Scientist: The target is a putative pterin-4-alpha-carbinolamine dehydratase from bacteria, possibly one domain of it. The binder is an antibody Fv, with a heavy chain (HC) and a light chain (LC), and it covers a patch of strands, helix residues and loops.
Target: MELSEKKCISCEGAGSALADEEVEAMLMQIPGWEVSGIRIERTFRLSNFVEAMKLANQIAEIAEQENHHPDLHISWGKVRVELSTHSVGGLSENDFIVAAKINKIWDREEHEQAI
Starting design, HC then LC: VH: DVQLQESGPSLVKPSQTLSLTCSVTGDPDIESPRSWIRKFPGNRLEYMGFVFFNGKAYYNPSLKSRISITRDTSKNQYYLDLNSVTTEDTATYYCANENLDYWGQGTLVTVSA VL: DIVLTQSPATLSVTPGNSVSLSCRASQSISDKLHWYQQKSHESPRLLIKYADELESGIPSRFSGSGSGTDFTLSINSVETEDFGMYFCQQDKERLPTFGGGTKLEIK

Predicted structure:
Amino acid sequence: MELSEKKCISCEGAGSALADEEVEAMLMQIPGWEVSGIRIERTFRLSNFVEAMKLANQIAEIAEQENHHPDLHISWGKVRVELSTHSVGGLSENDFIVAAKINKIWDREEHEQAI
Amino acid sequence: DVQLQESGPSLVKPSQTLSLTCSVTGDPDIESPRSWIRKFPGNRLEYMGFVFFNGKAYYNPSLKSRISITRDTSKNQYYLDLNSVTTEDTATYYCANENLDYWGQGTLVTVSA
Amino acid sequence: DIVLTQSPATLSVTPGNSVSLSCRASQSISDKLHWYQQKSHESPRLLIKYADELESGIPSRFSGSGSGTDFTLSINSVETEDFGMYFCQQDKERLPTFGGGTKLEIK
């Protein structure tokens, strides 16, 4: 099952943070994301502030549906998205599930506008 | 607003354990990692380590055999223990939040015979 | 280990003039570089985050630039309250590191 098709698990799937090896394997499934500090992140570039806000709102919908919320840093033409799971002491599969869903939104819009 | 305050002894003898407490108020993100930093005489800053809400901690490799960072989430406090101190551990010790945008006032600890 | 090298170690300036402080990383840290001010007997104060983002409440005479390995903090028209120590800090890695600092002093 693709990461973007999975559902985030909260307290019921309680466990420890992913090992570094697991993080490396999961990063391969979410191109454009990188580990930075204790988080994974990706910066999206857009044509203006309105487009940045549009992406931020789409991300908010994913975050609410999954009950797993990134930190968003929004400026003119830019959205930086940061994901981590403080309760497990690092990164969890939930971080990668949300990242993959964000990638799917981003990739769909690029394909629709490529022509 | 987030507020952090260090407390503990100002004088520790060599070979003893330096123990400090950070009390946190006003942080709605109680699961945020908590950090310890120190500043040596001569204005050099050293990041010592941090602890997650679940107690998992990461330490500066230079301190790894001597340092322990723990937290008591029910008291909204976290702690620094530095074992086997020498005069080279004389510094001002700060607690800070994860992003290092909120710092405590700092507490000077002198290690002296 | 990522080493941050700040230069100059000391910078003397007459109030009203502008200055630039340098921080260089031993390897690329993208934009994960933050600037702090520390005055005597005070805790460090965050000025700039992510290389160029001014922290809320910091005067607009402060600005930051750079990415990768070379970063600059600029202070337009230095004021008397600006004298003190300035540190850069990276958090590209799990454990942050700090530069050695630049002392900004009155000429």
């Amino acid at each position: 099952m693709e990461l973007s098709e999975k559902k985030c698990i909260s307290c019921e799937g309680a466990g420890s943070a992913l090992a570094d090896e697991e993080v490396e394997a999961m990063l391969m499934q979410i191109p454009g994301w990188e580990v930075s500090g204790i988080r994974i992140e990706r910066t999206f570039r857009l044509s203006n502030f309105v487009e940045a806000m549009k992406l931020a709102n789409q991300i908010a919908e994913i975050a609410e549906q999954e009950n797993h919320h990134p930190d968003l840093h929004i400026s003119w033409g830019k959205v930086r998205v940061e994901l981590s799971t403080h309760s497990v002491g690092g990164l969890s599969e939930n971080d990668f599930i949300v990242a993959a869903k964000i990638n799917k939104i981003w990739d769909r819009e690029e394909h629709e506008q490529a022509i | 607003d987030v507020q952090l305050q260090e407390s503990g002894p100002s004088l520790v003898k060599p070979s003893q354990t330096l123990s400090l407490t950070c009390s946190v108020t006003g942080d709605p993100d109680i699961e945020s990692p908590r950090s310890w930093i120190r500043k040596f005489p001569g204005n050099r800053l050293e990041y010592m380590g941090f602890v997650f809400f679940n107690g998992k901690a990461y330490y500066n490799p230079s301190l790894k055999s001597r340092i322990s960072i723990t937290r008591d989430t029910s008291k909204n406090q976290y702690y620094l223990d530095l074992n086997s101190v020498t005069t080279e551990d004389t510094a001002t010790y700060y607690c800070a939040n994860e992003n290092l945008d909120y710092w405590g006032q700092g507490t000077l600890v002198t290690v002296s015979a | 280990d990522i080493v941050l090298t700040q230069s100059p170690a000391t910078l003397s300036v007459t109030p009203g003039n502008s200055v630039s402080l340098s921080c260089r990383a031993s390897q690329s840290i993208s934009d994960k570089l933050h600037w702090y001010q520390q005055k005597s007997h005070e805790s460090p104060r965050l000025l700039i985050k992510y290389a160029d983002e001014l922290e809320s409440g910091i005067p607009s005479r402060f600005s930051g630039s750079g990415s990768g390995t070379d970063f600059t903090l600029s202070i337009n028209s230095v004021e008397t309250e600006d004298f003190g120590m300035y540190f850069c800090q990276q958090d590209k890695e799990r454990l942050p590191t700090f530069g050695g600092g630049t002392k900004l002093e009155i000429k």
What does that patch look like?

Colleague: Numbering runs sequentially along each chain shown. The patch is mostly charged: target Asp20, Glu34, Glu41 and Glu82 sit among Arg39, Lys78 and Arg80. A less polar edge runs through Gly37, Ile38, His86, Val88 and Gly89. HC mostly covers that edge, while LC reaches the charged strands. Structures and effects alike are computed by a prediction model, not measured, and may not reflect real binding.

Scientist: The first design makes four changes: HC asparagine 54 to phenylalanine (CDR-H2), HC glutamate 98 to alanine (CDR-H3), LC tyrosine 50 to glutamine (CDR-L2) and LC lysine 92 to phenylalanine (CDR-L3). What happens?

Colleague: Together they are predicted to destabilize the complex strongly, so the starting residues stay. Before, HC Asn54 hydrogen-bonds to the backbone of target Val88, HC Glu98 pairs with Arg39, LC Tyr50 packs on Arg80 and bonds to Glu82, and LC Lys92 pairs with Glu34. Afterwards the model finds no dependable arrangement, so no new contacts can be read. Losing two charged partners at once may contribute, but the four effects can't be separated.

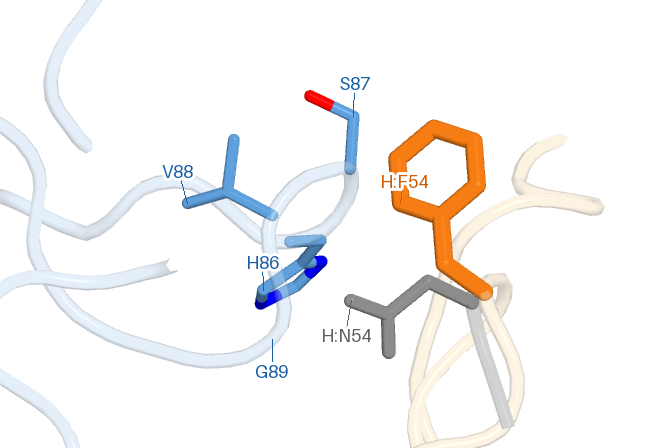
HC asparagine 54 to phenylalanine, laid onto the earlier design's pose, near target His86, Ser87, Val88 and Gly89; old side chain gray, new one orange, target residues blue. Only one of the repeated predictions is pictured each time, with dashes for its possible hydrogen bonds; the text follows the consensus of the predictions, so the two can differ.

Scientist: Next, three HC changes: glutamate 31 to leucine in CDR-H1, with phenylalanine 50 to tyrosine and phenylalanine 52 to tryptophan in CDR-H2?

Colleague: This design, too, is predicted to be strongly destabilizing, and none of it is kept. HC Glu31 only grazes target His86 and Ser87. HC Phe50 packs on Ile38, and HC Phe52 on Ile38, Gly89 and Gly90. The new binding arrangement is too uncertain to read, so blame can't be assigned to any one change.

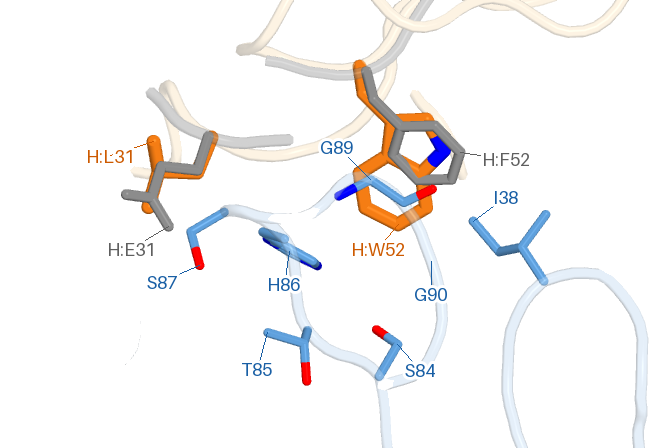
HC phenylalanine 52 to tryptophan and glutamate 31 to leucine, with target Ile38, Ser84, Thr85, His86, Ser87, Gly89 and Gly90.

Scientist: What about HC phenylalanine 50 to tryptophan alone?

Colleague: On its own, it is predicted to destabilize the complex strongly, and phenylalanine remains. The old ring packs on target Ile38; the new one has no trustworthy placement. Tryptophan is larger, and perhaps these particular surroundings don't accommodate it.

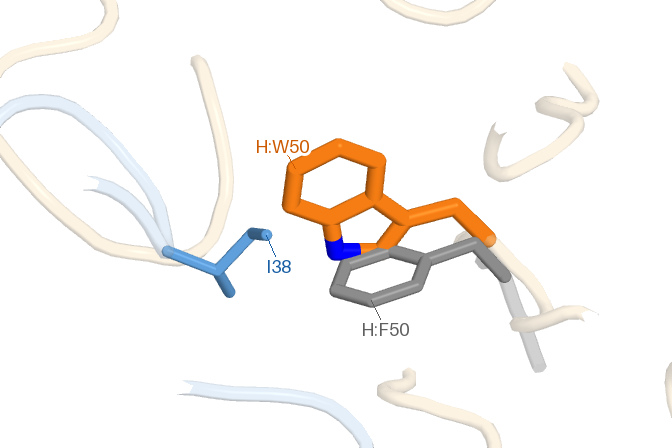
HC phenylalanine 50 to tryptophan, with target Ile38.

Scientist: And LC glutamate 93 to glycine, in CDR-L3?

Colleague: A strong destabilization is predicted, so the working design keeps glutamate. The contacts don't explain it. Both residues merely graze target Gly37. Elsewhere, HC Asn54 bonds to the backbone of Ser87, LC Lys32 packs on Glu41 and LC Glu53 pairs with Lys78, while HC Glu98 stops packing on Ile38.

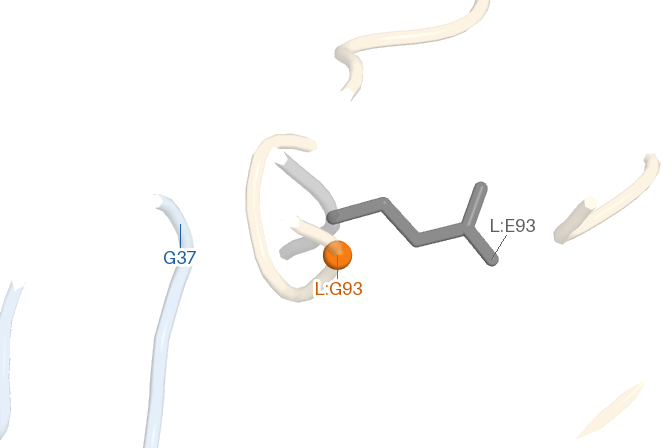
LC glutamate 93 to glycine, with target Gly37.

Scientist: Back to HC position 50: phenylalanine 50 to tyrosine, by itself?

Colleague: That change is also predicted to destabilize the complex strongly, and it is dropped. Phenylalanine's packing on target Ile38 gives way to an unresolved arrangement. Tyrosine adds a polar hydroxyl, which may suit a contact with greasy isoleucine less well.

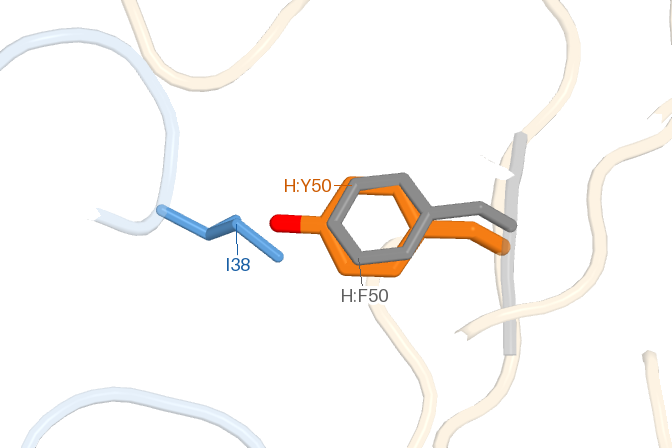
HC phenylalanine 50 to tyrosine, with target Ile38.

Scientist: Now four changes together: HC proline 28 to serine (CDR-H1), HC phenylalanine 50 to tryptophan, HC asparagine 99 to arginine (CDR-H3) and LC glutamate 93 to glycine?

Colleague: The combination is predicted to stabilize the complex, and all four changes enter the working design. The binder shifts on the target. HC Trp50 now packs on Ile38, and LC Gly93 forms backbone-to-backbone hydrogen bonds with Val35 and Gly37. HC Asn99 only grazes Arg39; HC Arg99 pairs with Glu82, despite sitting near the like-charged Arg39. HC position 28 has no steady contact either way. The new opposite-charge pair plausibly helps, but the gain belongs to the set: tryptophan 50 and glycine 93 each fare badly alone in the starting design.

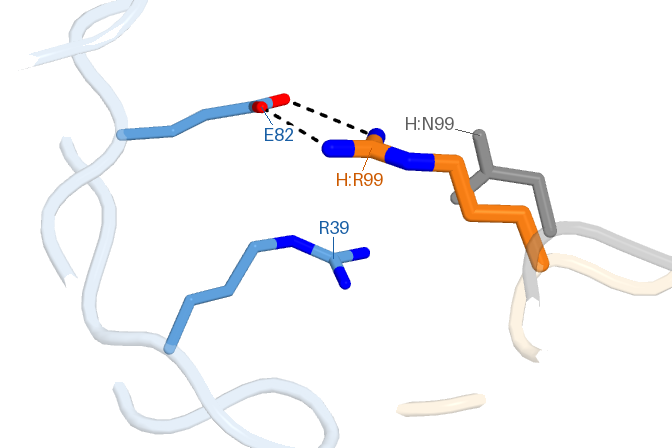
HC asparagine 99 to arginine, with the old binder laid onto the new pose, near target Arg39 and Glu82.

Scientist: From there, HC phenylalanine 52 to aspartate, HC lysine 56 to serine (also CDR-H2) and LC arginine 94 to lysine (CDR-L3)?

Colleague: As a trio they are predicted to destabilize the complex, so the working design is unchanged. HC Phe52 packs on target His86 and Gly89, whereas HC Asp52 only brushes Gly89. HC Lys56 loses a faint touch on Val88, and LC Lys94 keeps arginine's salt bridge with Asp20. A small charged residue probably replaces packing poorly at position 52, though the trio doesn't isolate it.

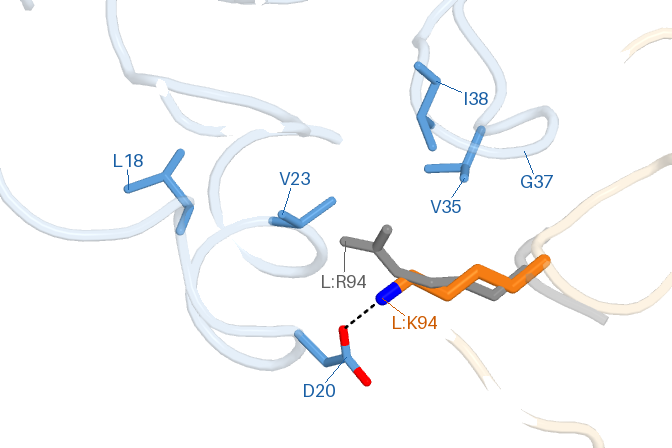
LC arginine 94 to lysine, with target Leu18, Asp20, Val23, Val35, Gly37 and Ile38.

Scientist: Does LC arginine 94 to lysine do better alone?

Colleague: No, it is predicted to destabilize the complex, and arginine stays for now. Its salt bridge with target Asp20 fades to a slight touch by lysine. HC Arg99 gains a pairing with Asp71 and LC Tyr50 a bond to Glu82, but HC Phe52 leaves His86 and LC Lys32 stops packing on Glu34 and Ser36. Both side chains are positive, so the weakened pairing with Asp20, rather than a change of charge, may be the cost.

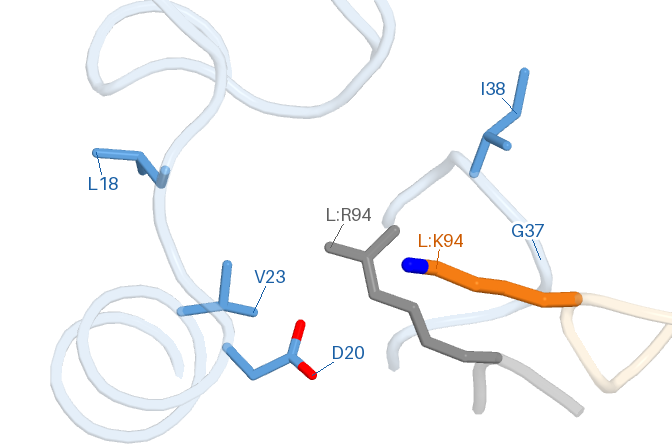
LC arginine 94 to lysine as a single change, with target Leu18, Asp20, Val23, Gly37 and Ile38.

Scientist: HC lysine 56 to tryptophan, LC tyrosine 50 to glutamine and LC aspartate 91 to asparagine (CDR-L3)?

Colleague: The complex is predicted to be strongly destabilized, and none of the three is retained. HC Trp56 does gain packing on target Ser16 and Val88. LC Gln50 keeps the bond to Glu41 and the packing on Arg80, but loses packing on Glu41. LC Asn91 still bonds to Ser36 but, being neutral, can't keep aspartate's salt bridge with Arg39. LC Lys32 also loses its pairing with Glu34. Lost charge pairing may outweigh the added packing, though the changes aren't separated.

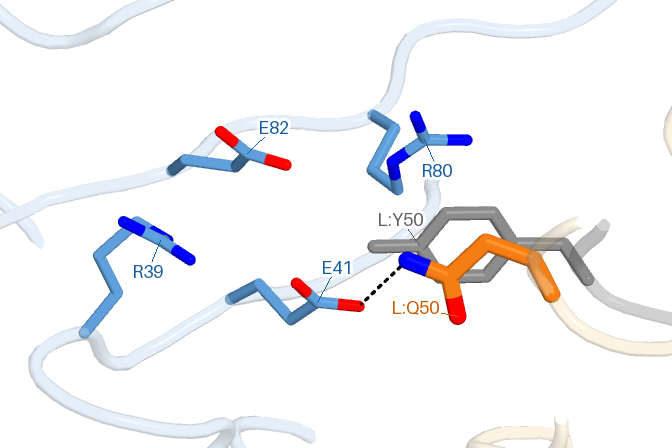
LC tyrosine 50 to glutamine, with target Arg39, Glu41, Arg80 and Glu82.

Scientist: HC lysine 56 to serine, LC arginine 94 to lysine and LC proline 96 to lysine (CDR-L3)?

Colleague: This set is predicted to stabilize the complex, and all three changes are carried forward. LC Lys94 holds the salt bridge with target Asp20 here. HC position 56 goes from grazing Val88 to grazing Gly89, and LC position 96 has no steady contact before or after. The contacts don't account for the gain, and no single change can claim it.

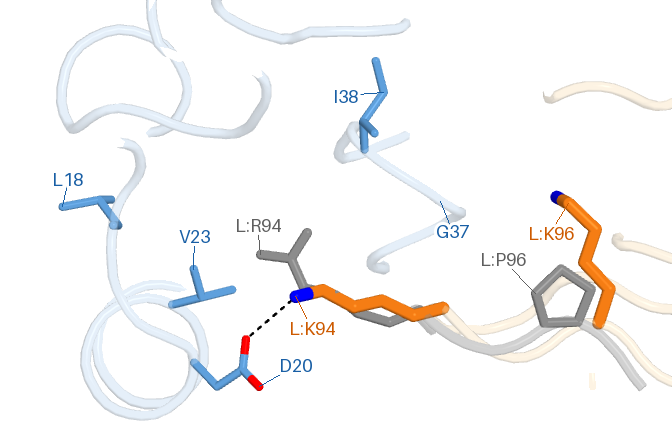
LC arginine 94 to lysine and proline 96 to lysine, with target Leu18, Asp20, Val23, Gly37 and Ile38.

Scientist: Next, HC phenylalanine 52 to valine, HC glutamate 98 to tyrosine, LC serine 30 to aspartate (CDR-L1) and LC lysine 92 to tyrosine?

Colleague: Strong destabilization is predicted, and the working design stands. It has HC Phe52 on target His86 and Gly89, HC Glu98 paired with Arg39, LC Ser30 bonded to Glu34 and LC Lys92 paired with Glu34. The new arrangement can't be trusted. Putting aspartate near Glu34 while removing lysine's positive charge may be unfavorable, but the design can't single out a culprit.

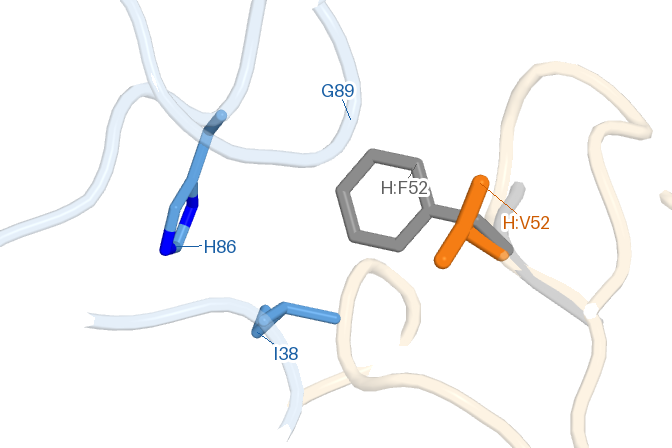
HC phenylalanine 52 to valine, laid onto the earlier design's pose, with target Ile38, His86 and Gly89.

Scientist: HC phenylalanine 53 to leucine, in CDR-H2?

Colleague: It is predicted to leave stability essentially unchanged, so phenylalanine is kept. Phenylalanine only grazes target His86, and leucine has no steady contact, so little is at stake. Around it, HC Trp50 gains Gly37 and HC Phe52 gains Gly90, while LC Asp52 loses its pairing with Lys78.

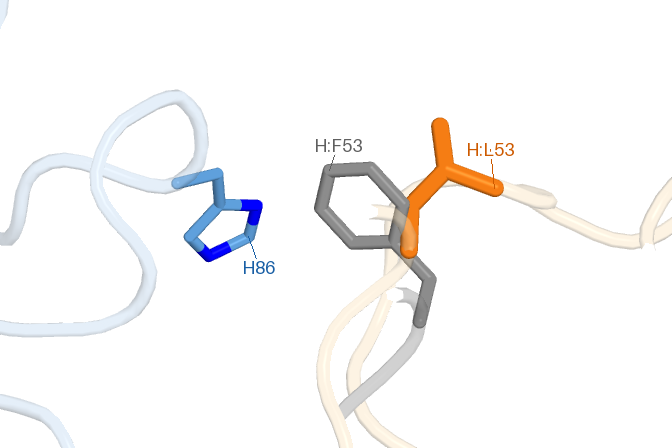
HC phenylalanine 53 to leucine, with target His86.

Scientist: LC glycine 93 to methionine?

Colleague: This change is predicted to destabilize the complex, and glycine stays. Its backbone hydrogen bonds with target Val35 and Gly37 shrink to a light touch on Gly37. LC Tyr50 also loses Glu41, and LC Asp52 loses Lys78. Methionine's bulk may keep the loop from sitting as close.

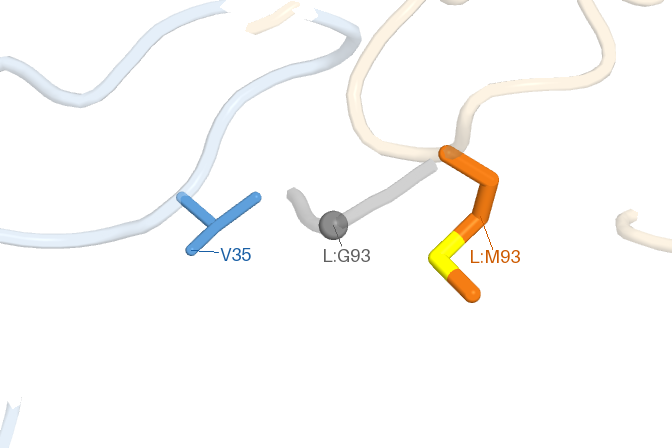
LC glycine 93 to methionine, with target Val35.

Scientist: HC arginine 99 to asparagine, LC aspartate 91 to lysine and LC glycine 93 to asparagine?

Colleague: Together they are predicted to destabilize the complex strongly, and all are rejected. HC Asn99 has no steady contact, so arginine's salt bridge with target Glu82 disappears. LC Lys91 keeps the backbone bond to Ser36 and adds one with Gly37, but LC Asn93 loses glycine's backbone bonds. LC Lys92 also gives up its pairing with Glu34. Neutral asparagine can't replace arginine's charge, which is a likely part of the loss, not a proven one.

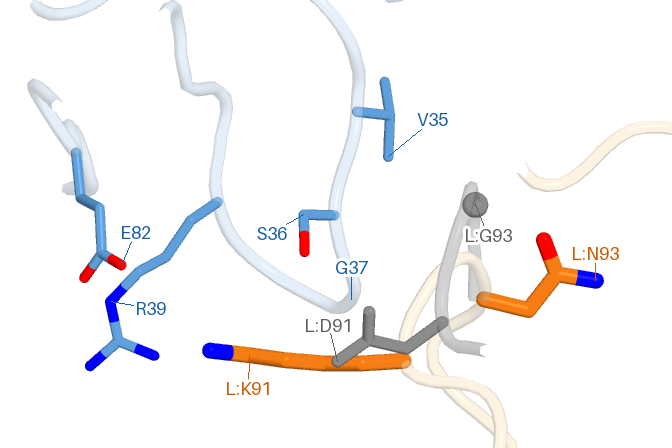
LC aspartate 91 to lysine and glycine 93 to asparagine, with target Val35, Ser36, Gly37, Arg39 and Glu82.

Scientist: And HC phenylalanine 52 to valine alone?

Colleague: By itself, it is predicted to stabilize the complex, so valine joins the working design. It keeps the packing on target Gly89 but gives up His86. HC Trp50 gains Gly37, HC Phe53 packs on Ser87, and HC Asn54 bonds to the backbone of Val88. Valine's smaller size may let these neighbors settle closer.

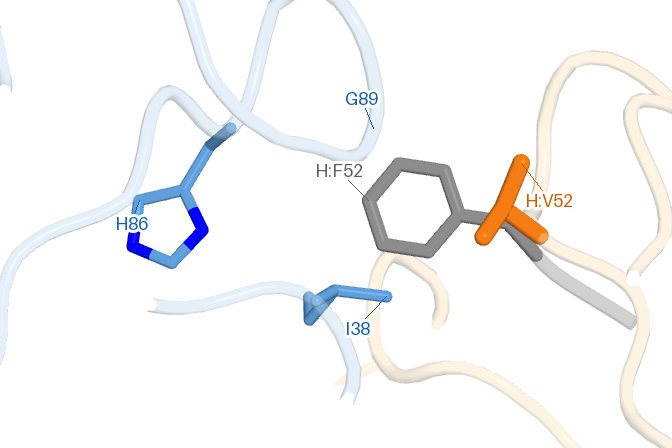
HC phenylalanine 52 to valine as a single change, with target Ile38, His86 and Gly89.

Scientist: Which design is best overall?

Colleague: This last working design, which is predicted to be far more stable in complex than the starting one.
Final design, HC then LC: VH: DVQLQESGPSLVKPSQTLSLTCSVTGDSDIESPRSWIRKFPGNRLEYMGWVVFNGSAYYNPSLKSRISITRDTSKNQYYLDLNSVTTEDTATYYCANERLDYWGQGTLVTVSA VL: DIVLTQSPATLSVTPGNSVSLSCRASQSISDKLHWYQQKSHESPRLLIKYADELESGIPSRFSGSGSGTDFTLSINSVETEDFGMYFCQQDKGKLKTFGGGTKLEIK

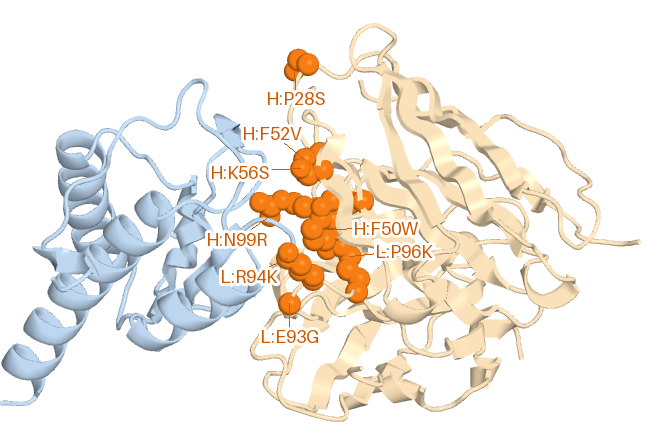
The whole final complex, with the target pale blue, the binder pale orange and the side chains that differ from the start as orange spheres.

Scientist: So what does this target want from a binder?

Colleague: The predictions favor matching its charges. Keep acids at HC 98 and LC 91 for target Arg39, and at LC 52 and 53 for Lys78 and Arg80. Keep positive residues at HC 99 for Glu82, LC 32 for Glu34 and Glu41, LC 92 for Glu34, and LC 94 for Asp20. Swaps that neutralize HC 98, HC 99, LC 91 or LC 92 appear only in losing groups, so their individual costs remain uncertain. At LC 94, lysine loses alone but belongs to a winning set, so its context matters.

Along the less polar edge, the predictions favor compact valine at HC 52, tryptophan at HC 50 only with suitable companions, and asparagine at HC 54 for the Val88 backbone. HC 53 tolerates phenylalanine or leucine. LC 93 favors glycine once the binder has shifted, letting the backbone reach Val35 and Gly37; methionine is disfavored there. Tyrosine at LC 50 looks worth keeping, since glutamine appears only in losing groups. Above all, avoid trading charge pairs for bulk, and avoid judging a change outside its surroundings.